A protein surface that mixes acidic side chains with exposed hydrophobic ones poses two problems at once. A binder has to cover the nonpolar groups, and it has to offer a partner to any carboxylate it strips of water along the way. Our target, AzoI from Streptomyces, presents such a site. Nothing here is measured; every structure and every effect on binding is a prediction.

The target sequence: MSDTIGEFVLSTLGELNYDTSGVTDTTPLGDGGLELESLSLAEIAMHVEQQYGVQFDDEELESIGKLTFGEFVKVIGERSTGPAVTGQTA

The starting design, a 91-residue minibinder: MSREKRRALIRLFVEARDAGSLEEAARAIREFIDVSGDPDGEKLRKRIEGVLRRAKNGSDSEEFAKKLLLKALRVFIAKNDRELFREAMRQ

Predicted complex (target, then binder):
């Protein structure tokens, strides 16, 4: 509910025909989890870049693919220019 | 790889980048895959099909889909041949 970035990522995954029904913050994007191919990750990353105004270098996608879903959402939030990235009294 | 093959791959990359339509970009990338002979090329081919399908059904605009095909190609090159990637980015 309060994790709109996570909801967007799940929606994009579903549009790429990934099964998102069991995804949690600890689900790996790669091995042992969603097992996203590098090219699927590139596609998700582009949708995220467009939606949130963030940027992922073509070469860093391998590192991003090693994250969990929750870690990926956190990276998006940290790179977003939003005023309350930490979410508290800021 | 031979100098001739390297030149062909760079030319196909430029053709994909400069393509005026999504289908022209896809065709150039498919030919790139064929010339490269890389075993991972089949994964890129399948991704192209998915991107085209989403564009056809209206989930993505053709402009976004073309940019996505080009990103997929750059990611493929960077993963498989860093020297070719650097040359492609200089074009």
């Amino acid at each position: 509910m309060s994790d709109t970035i996570g909801e967007f990522v799940l929606s994009t995954l579903g549009e790429l025909n990934y099964d998102t029904s069991g995804v949690t913050d600890t689900t790996p994007l790669g091995d042992g989890g969603l097992e996203l191919e590098s090219l699927s990750l590139a596609e998700i990353a582009m949708h995220v870049e467009q939606q949130y105004g963030v940027q992922f270098d073509d070469e860093e996608l391998e590192s991003i693919g090693k994250l969990t879903f929750g870690e990926f959402v956190k990276v998006i939030g940290e790179r977003s220019t939003g005023p309350a990235v930490t979410g508290q009294t800021a | 790889m031979s100098r001739e093959k390297r030149r062909a791959l760079i030319r196909l990359f430029v053709e994909a980048r400069d393509a005026g339509s999504l289908e022209e970009a896809a065709r150039a990338i498919r030919e790139f895959i064929d010339v490269s002979g890389d075993p991972d090329g089949e994964k890129l081919r399948k991704r192209i099909e998915g991107v085209l399908r989403r564009a056809k059904n209206g989930s993505d605009s053709e402009e976004f889909a073309k940019k996505l095909l080009l990103k997929a190609l750059r990611v493929f090159i960077a993963k498989n041949d860093r020297e070719l990637f650097r040359e492609a980015m200089r074009q």

The binder meets AzoI with its third, fourth and fifth helices and the loop between helices 3 and 4. We compare each variant with the parent, meaning the best design so far, and carry mutations forward only when the variant improves on it.

Begin with V75F in helix 4, where the valine rests against the target's D58. Swapped into the parent, this mutation is predicted to impair binding. The variant has no reliably modelled position on the target, so we can only suspect that the ring is too bulky for the space.

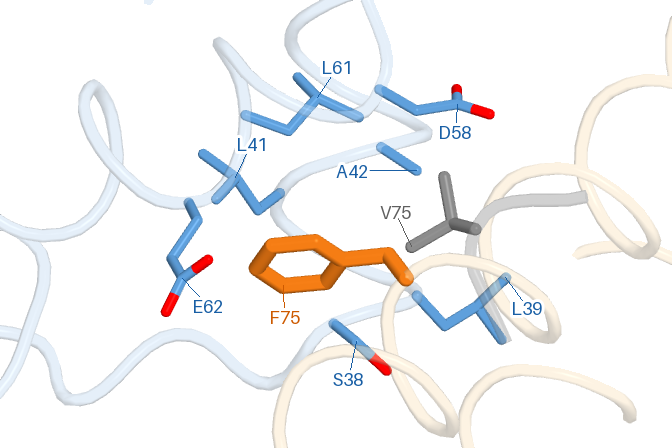
V75F, with the old side chain in gray, the new one in orange, and target residues including S38, L39, A42 and D58 in blue. Throughout, dashed lines are the polar contacts of just the one model drawn; the discussion ignores those that don't recur across predictions.

K43E reverses a charge in helix 3, at a lysine that only grazes the target's L39. Predicted binding appears unchanged, so the lysine stays. The new glutamate lies against L39, as the binder's V75 now does too, but it also approaches the target's E37. Added packing and charge repulsion may roughly cancel.

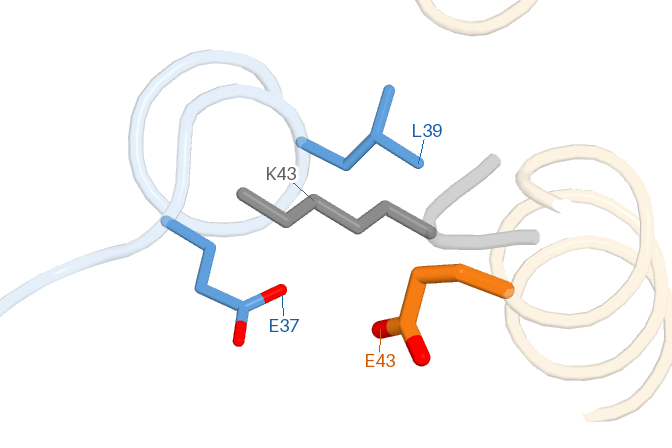
The binder's K43E mutation beside target residues E37 and L39.

R54D and L68N come together. In helix 3, R54 forms a salt bridge with the target's E43, touches L16 and hydrogen-bonds to the backbone of E15; in helix 4, L68 covers the target's E43 and M46. This variant is predicted to perform worse than the parent. No dependable bound arrangement emerges. A carboxylate facing an acidic patch and an amide replacing a hydrocarbon are both plausible costs, but we cannot separate them.

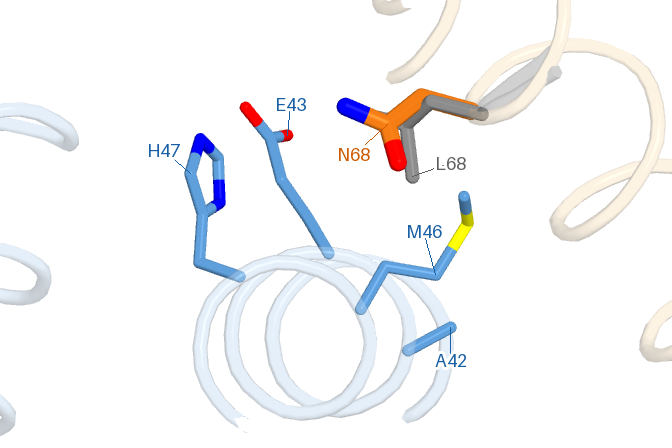
L68N, laid onto the parent's pose, with target residues A42, E43, M46 and H47.

K79I replaces a helix 4 lysine that just reaches the target's S38. The variant is expected to bind about as tightly as the parent and is not kept. Isoleucine settles against S38, the binder's K43 meets the target's E37, and the binder's D60 no longer sits close to the target's E43. Notice that contacts can look better without any predicted gain.

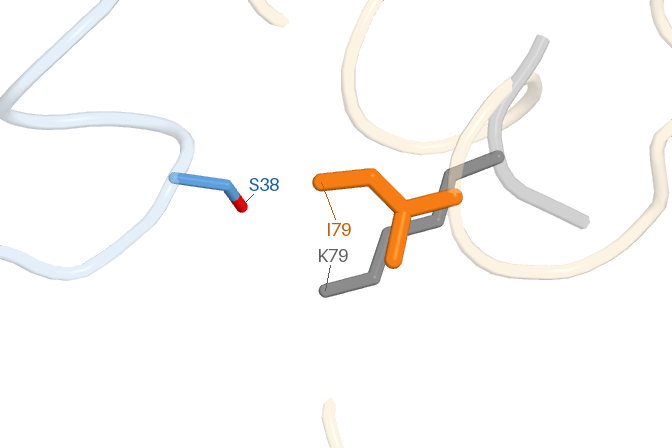
K79I next to the target's S38.

Now pair D60Y with K79E. The loop residue D60 hydrogen-bonds to the target's H47 but lies near the like charge of its E43, while K79 has only its glancing contact with S38. With both mutations made, binding is predicted to improve greatly, and this variant becomes the parent.

Y60 packs against the target's E43 and H47 and hydrogen-bonds to both. E79 hydrogen-bonds to S38, and the binder's V75 gains contact with L39. Tyrosine plausibly helps by replacing a repelling charge with a broad ring and a hydroxyl, although this comparison cannot divide the credit between the mutations.

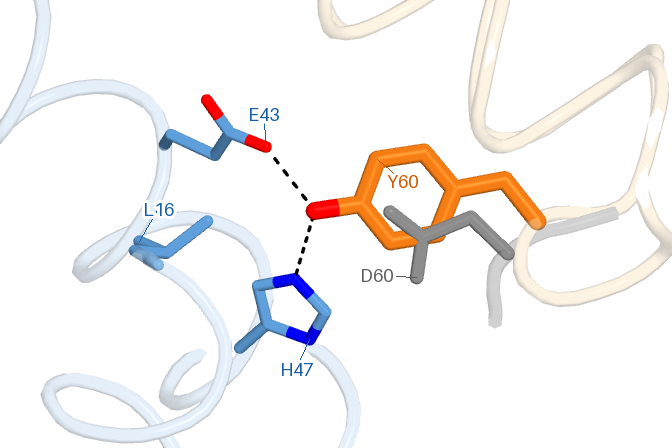
D60Y with target residues L16, E43 and H47.

K43M returns to helix 3, where the lysine in this parent lies against the target's E37 and forms a salt bridge with it. Relative to the parent, the mutation weakens the modelled association. Methionine keeps the packing but cannot pair charges, which probably accounts for the loss. K43E may have been tolerated because the earlier parent had no such bridge to lose.

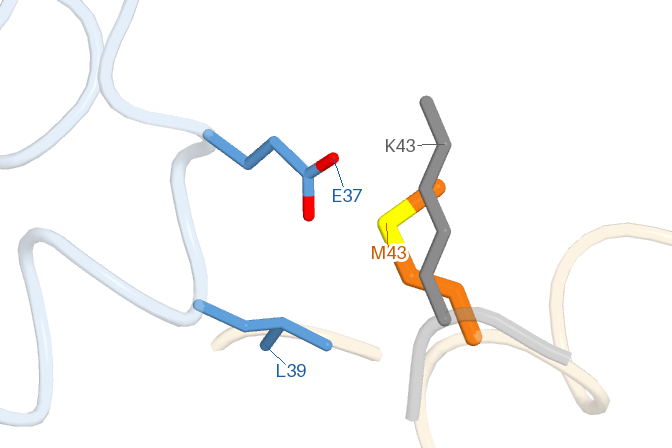
K43M with target residues E37 and L39.

L68Y puts an aromatic side chain in place of the leucine that covers the target's E43 and M46. Introduced into the parent, it severely impairs predicted binding. Tyrosine retains both contacts, adds A42 and hydrogen-bonds to the backbone of L39, so the contacts alone do not explain the result. Perhaps a large ring with a polar tip fits poorly in the middle of the interface.

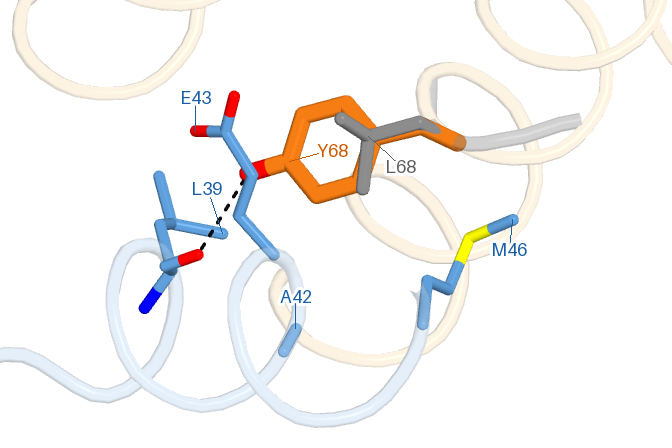
L68Y among target residues L39, A42, E43 and M46.

Consider R47Q together with E79R. From helix 3, R47 lies across the target's L39 and S40, hydrogen-bonds to S40 and forms a salt bridge with E43; the binder's E79 hydrogen-bonds to S38. Predicted binding after these mutations appears reduced. Q47 still touches L39 and bonds to its backbone, but loses S40 and E43. R79 keeps a hydrogen bond to S38, and the binder's F85 gains contact with D58. The missing salt bridge is a reasonable suspect, though neither mutation is tested alone.

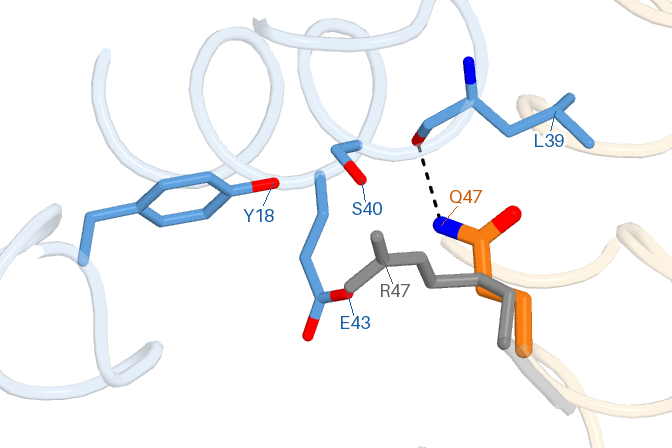
R47Q with target residues Y18, L39, S40 and E43.

Y60N changes the loop tyrosine that engages the target's E43 and H47. Against AzoI, this variant is computed to perform far worse than the parent. Asparagine scarcely reaches H47, and the binder's R54 loses its hydrogen bond to the backbone of E15. Asparagine is roughly a neutral counterpart of the original aspartate, so we can infer that tyrosine offers more than the removal of a charge: its reach and packing seem to matter.

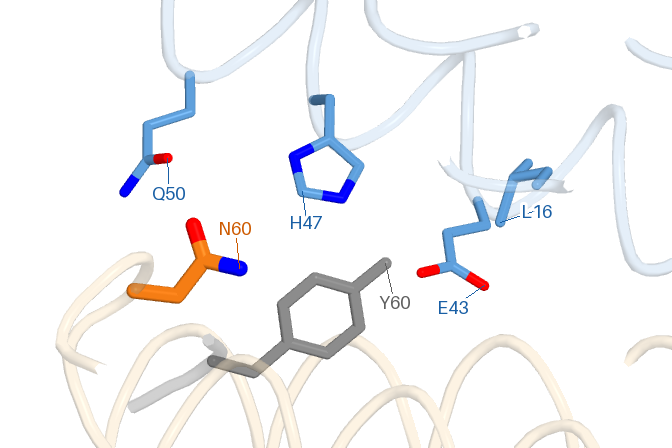
Y60N with target residues L16, E43, H47 and Q50.

R47I and V75E alter neighboring helices. R47 contacts the target's L39, S40 and E43, and V75 in this parent nestles among the target's S38, L39 and D58. The variant is predicted to bind far less tightly than the parent. Its placement on the target is too uncertain to read contacts from. Isoleucine cannot form arginine's salt bridge, and glutamate would bring negative charge toward D58; either or both could be responsible.

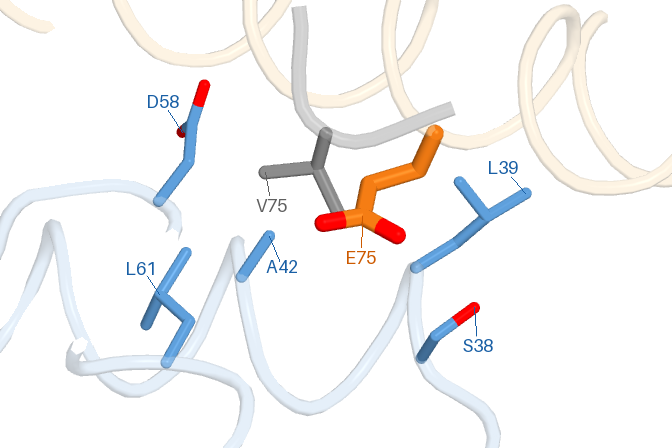
V75E with target residues S38, L39, A42, D58 and L61.

R74H replaces a helix 4 arginine that leans on the target's D58 and pairs with its charge. If this mutation were made, we would expect binding to be badly compromised. Histidine still touches D58 and hydrogen-bonds to it, and the binder's R47 gains a salt bridge to E37. But histidine is shorter and mostly uncharged at neutral pH, which suggests that a hydrogen bond is a poor substitute for the ion pair here.

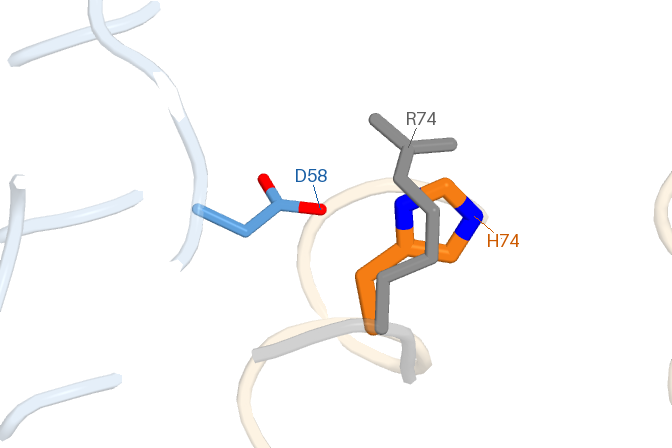
R74H beside the target's D58.

R54N changes the helix 3 arginine that, in this parent, hydrogen-bonds to the backbone of the target's E15. Compared with the parent, the predicted association is much weaker. Asparagine loses that bond and only brushes the target's E43. Reach is the likely issue, consistent with the earlier variant that carried a similarly short aspartate here.

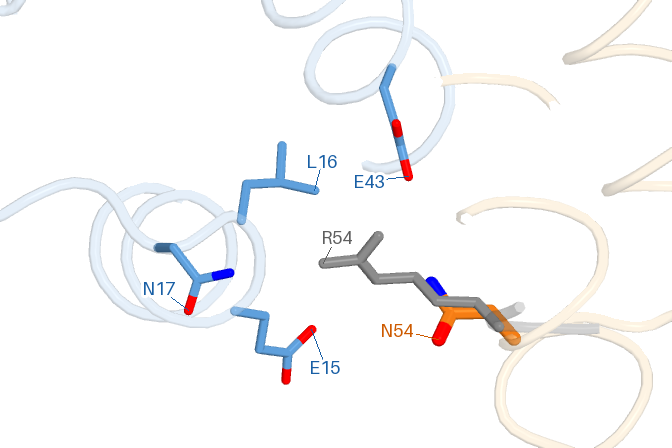
R54N with target residues E15, L16, N17 and E43.

L44V shortens a helix 3 leucine that sits against the target's L39. Placed in the parent, this mutation sharply impairs computed binding. Valine hardly reaches L39, and the effects spread. The binder's R47 trades its salt bridge with E43 for contacts with the target's Y18 and L16 backbone, while R54 lets go of E15 and V75 of L39. The leucine may therefore help set the position of the whole binding face.

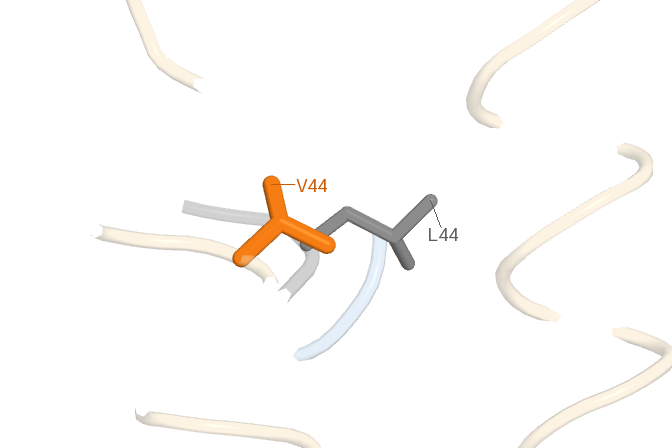
L44V, with the parent laid onto the variant's pose and no target residue near enough to draw.

L44N and F85E combine a different replacement for that leucine with a mutation in helix 5, where F85 rests on the target's E59. Predicted binding afterward appears greatly reduced. N44 makes only a marginal contact with L39, and E85 sits near the like charge of D58. Other contacts shift, with the binder's R47 exchanging the target's E43 for E37 as its salt bridge partner. Poor coverage of L39 would echo L44V, but repulsion at position 85 may contribute as well.

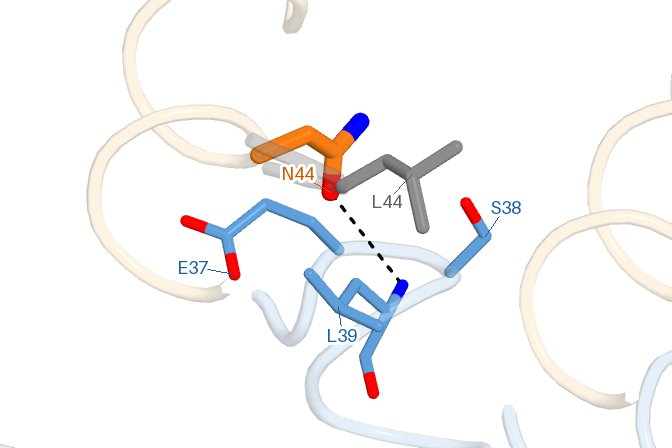
L44N, with the parent laid onto the variant's pose, near target residues E37, S38 and L39.

A78L enlarges a helix 4 alanine that has no consistent contact with the target. This variant is predicted to perform better than the parent, and it takes over that role. Leucine reaches the target's D58 and E59, probably adding buried surface where alanine falls short. Remember that even acidic side chains have methylene groups against which a hydrocarbon can pack.

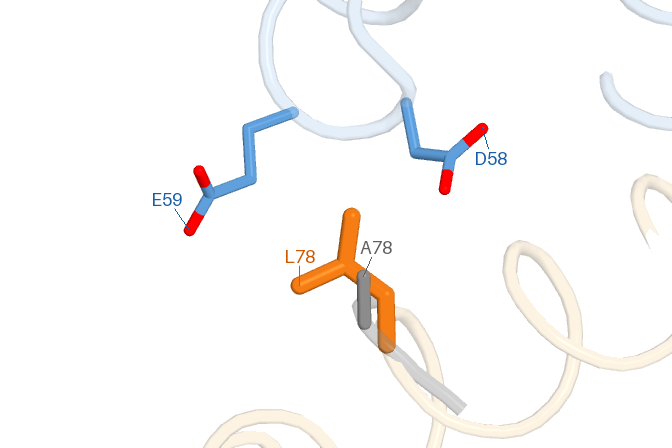
A78L with target residues D58 and E59.

R82K exchanges one basic residue for another in helix 5, where the arginine skims the target's E59. The variant is expected to bind about as tightly as the parent, so the arginine stays. Lysine makes no lasting contact with the target, and presumably there is little to lose at this peripheral position.

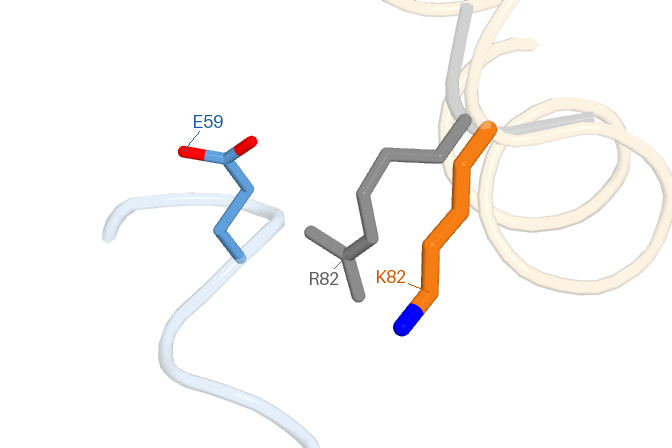
R82K near the target's E59.

The best design overall carries D60Y, A78L and K79E. It is predicted to bind far better than the starting design, and its interface is modelled with confidence.

Its sequence: MSREKRRALIRLFVEARDAGSLEEAARAIREFIDVSGDPDGEKLRKRIEGVLRRAKNGSYSEEFAKKLLLKALRVFILENDRELFREAMRQ

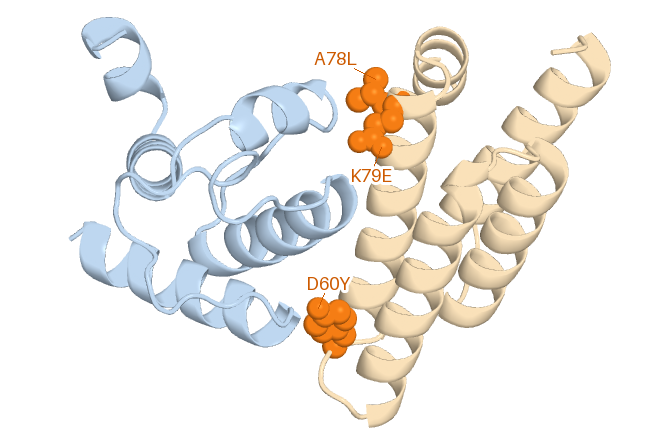
The whole final complex, with the target in pale blue, the binder in pale orange, and the side chains that differ from the start as orange spheres.

What, then, does AzoI want from a binder? The predictions favor nonpolar side chains of well-matched size over its hydrophobic residues: binder L44 and V75 on the target's L39, and L68 on its M46, alongside F64, which is never varied here. Around these they favor long, basic side chains, with R47 pairing with the target's E43, R74 and the untested K71 pairing with its D58, and R54 reaching the backbone of its E15. Toward the ends of the interface they favor tyrosine at binder position 60, against E43 and H47, and leucine at 78, joining F85 against D58 and E59. The binder's E79 hydrogen-bonds to S38, but its separate value is unknown.

The same predictions argue against shortening binder positions 44, 54 and 60, putting aromatic rings at 68 or 75, and giving up the salt bridges made from 43 and 74. Less certainly, because the evidence comes from paired mutations, they also discourage replacing R47 or placing new carboxylates at 54, 75 or 85, close to the target's own acidic groups.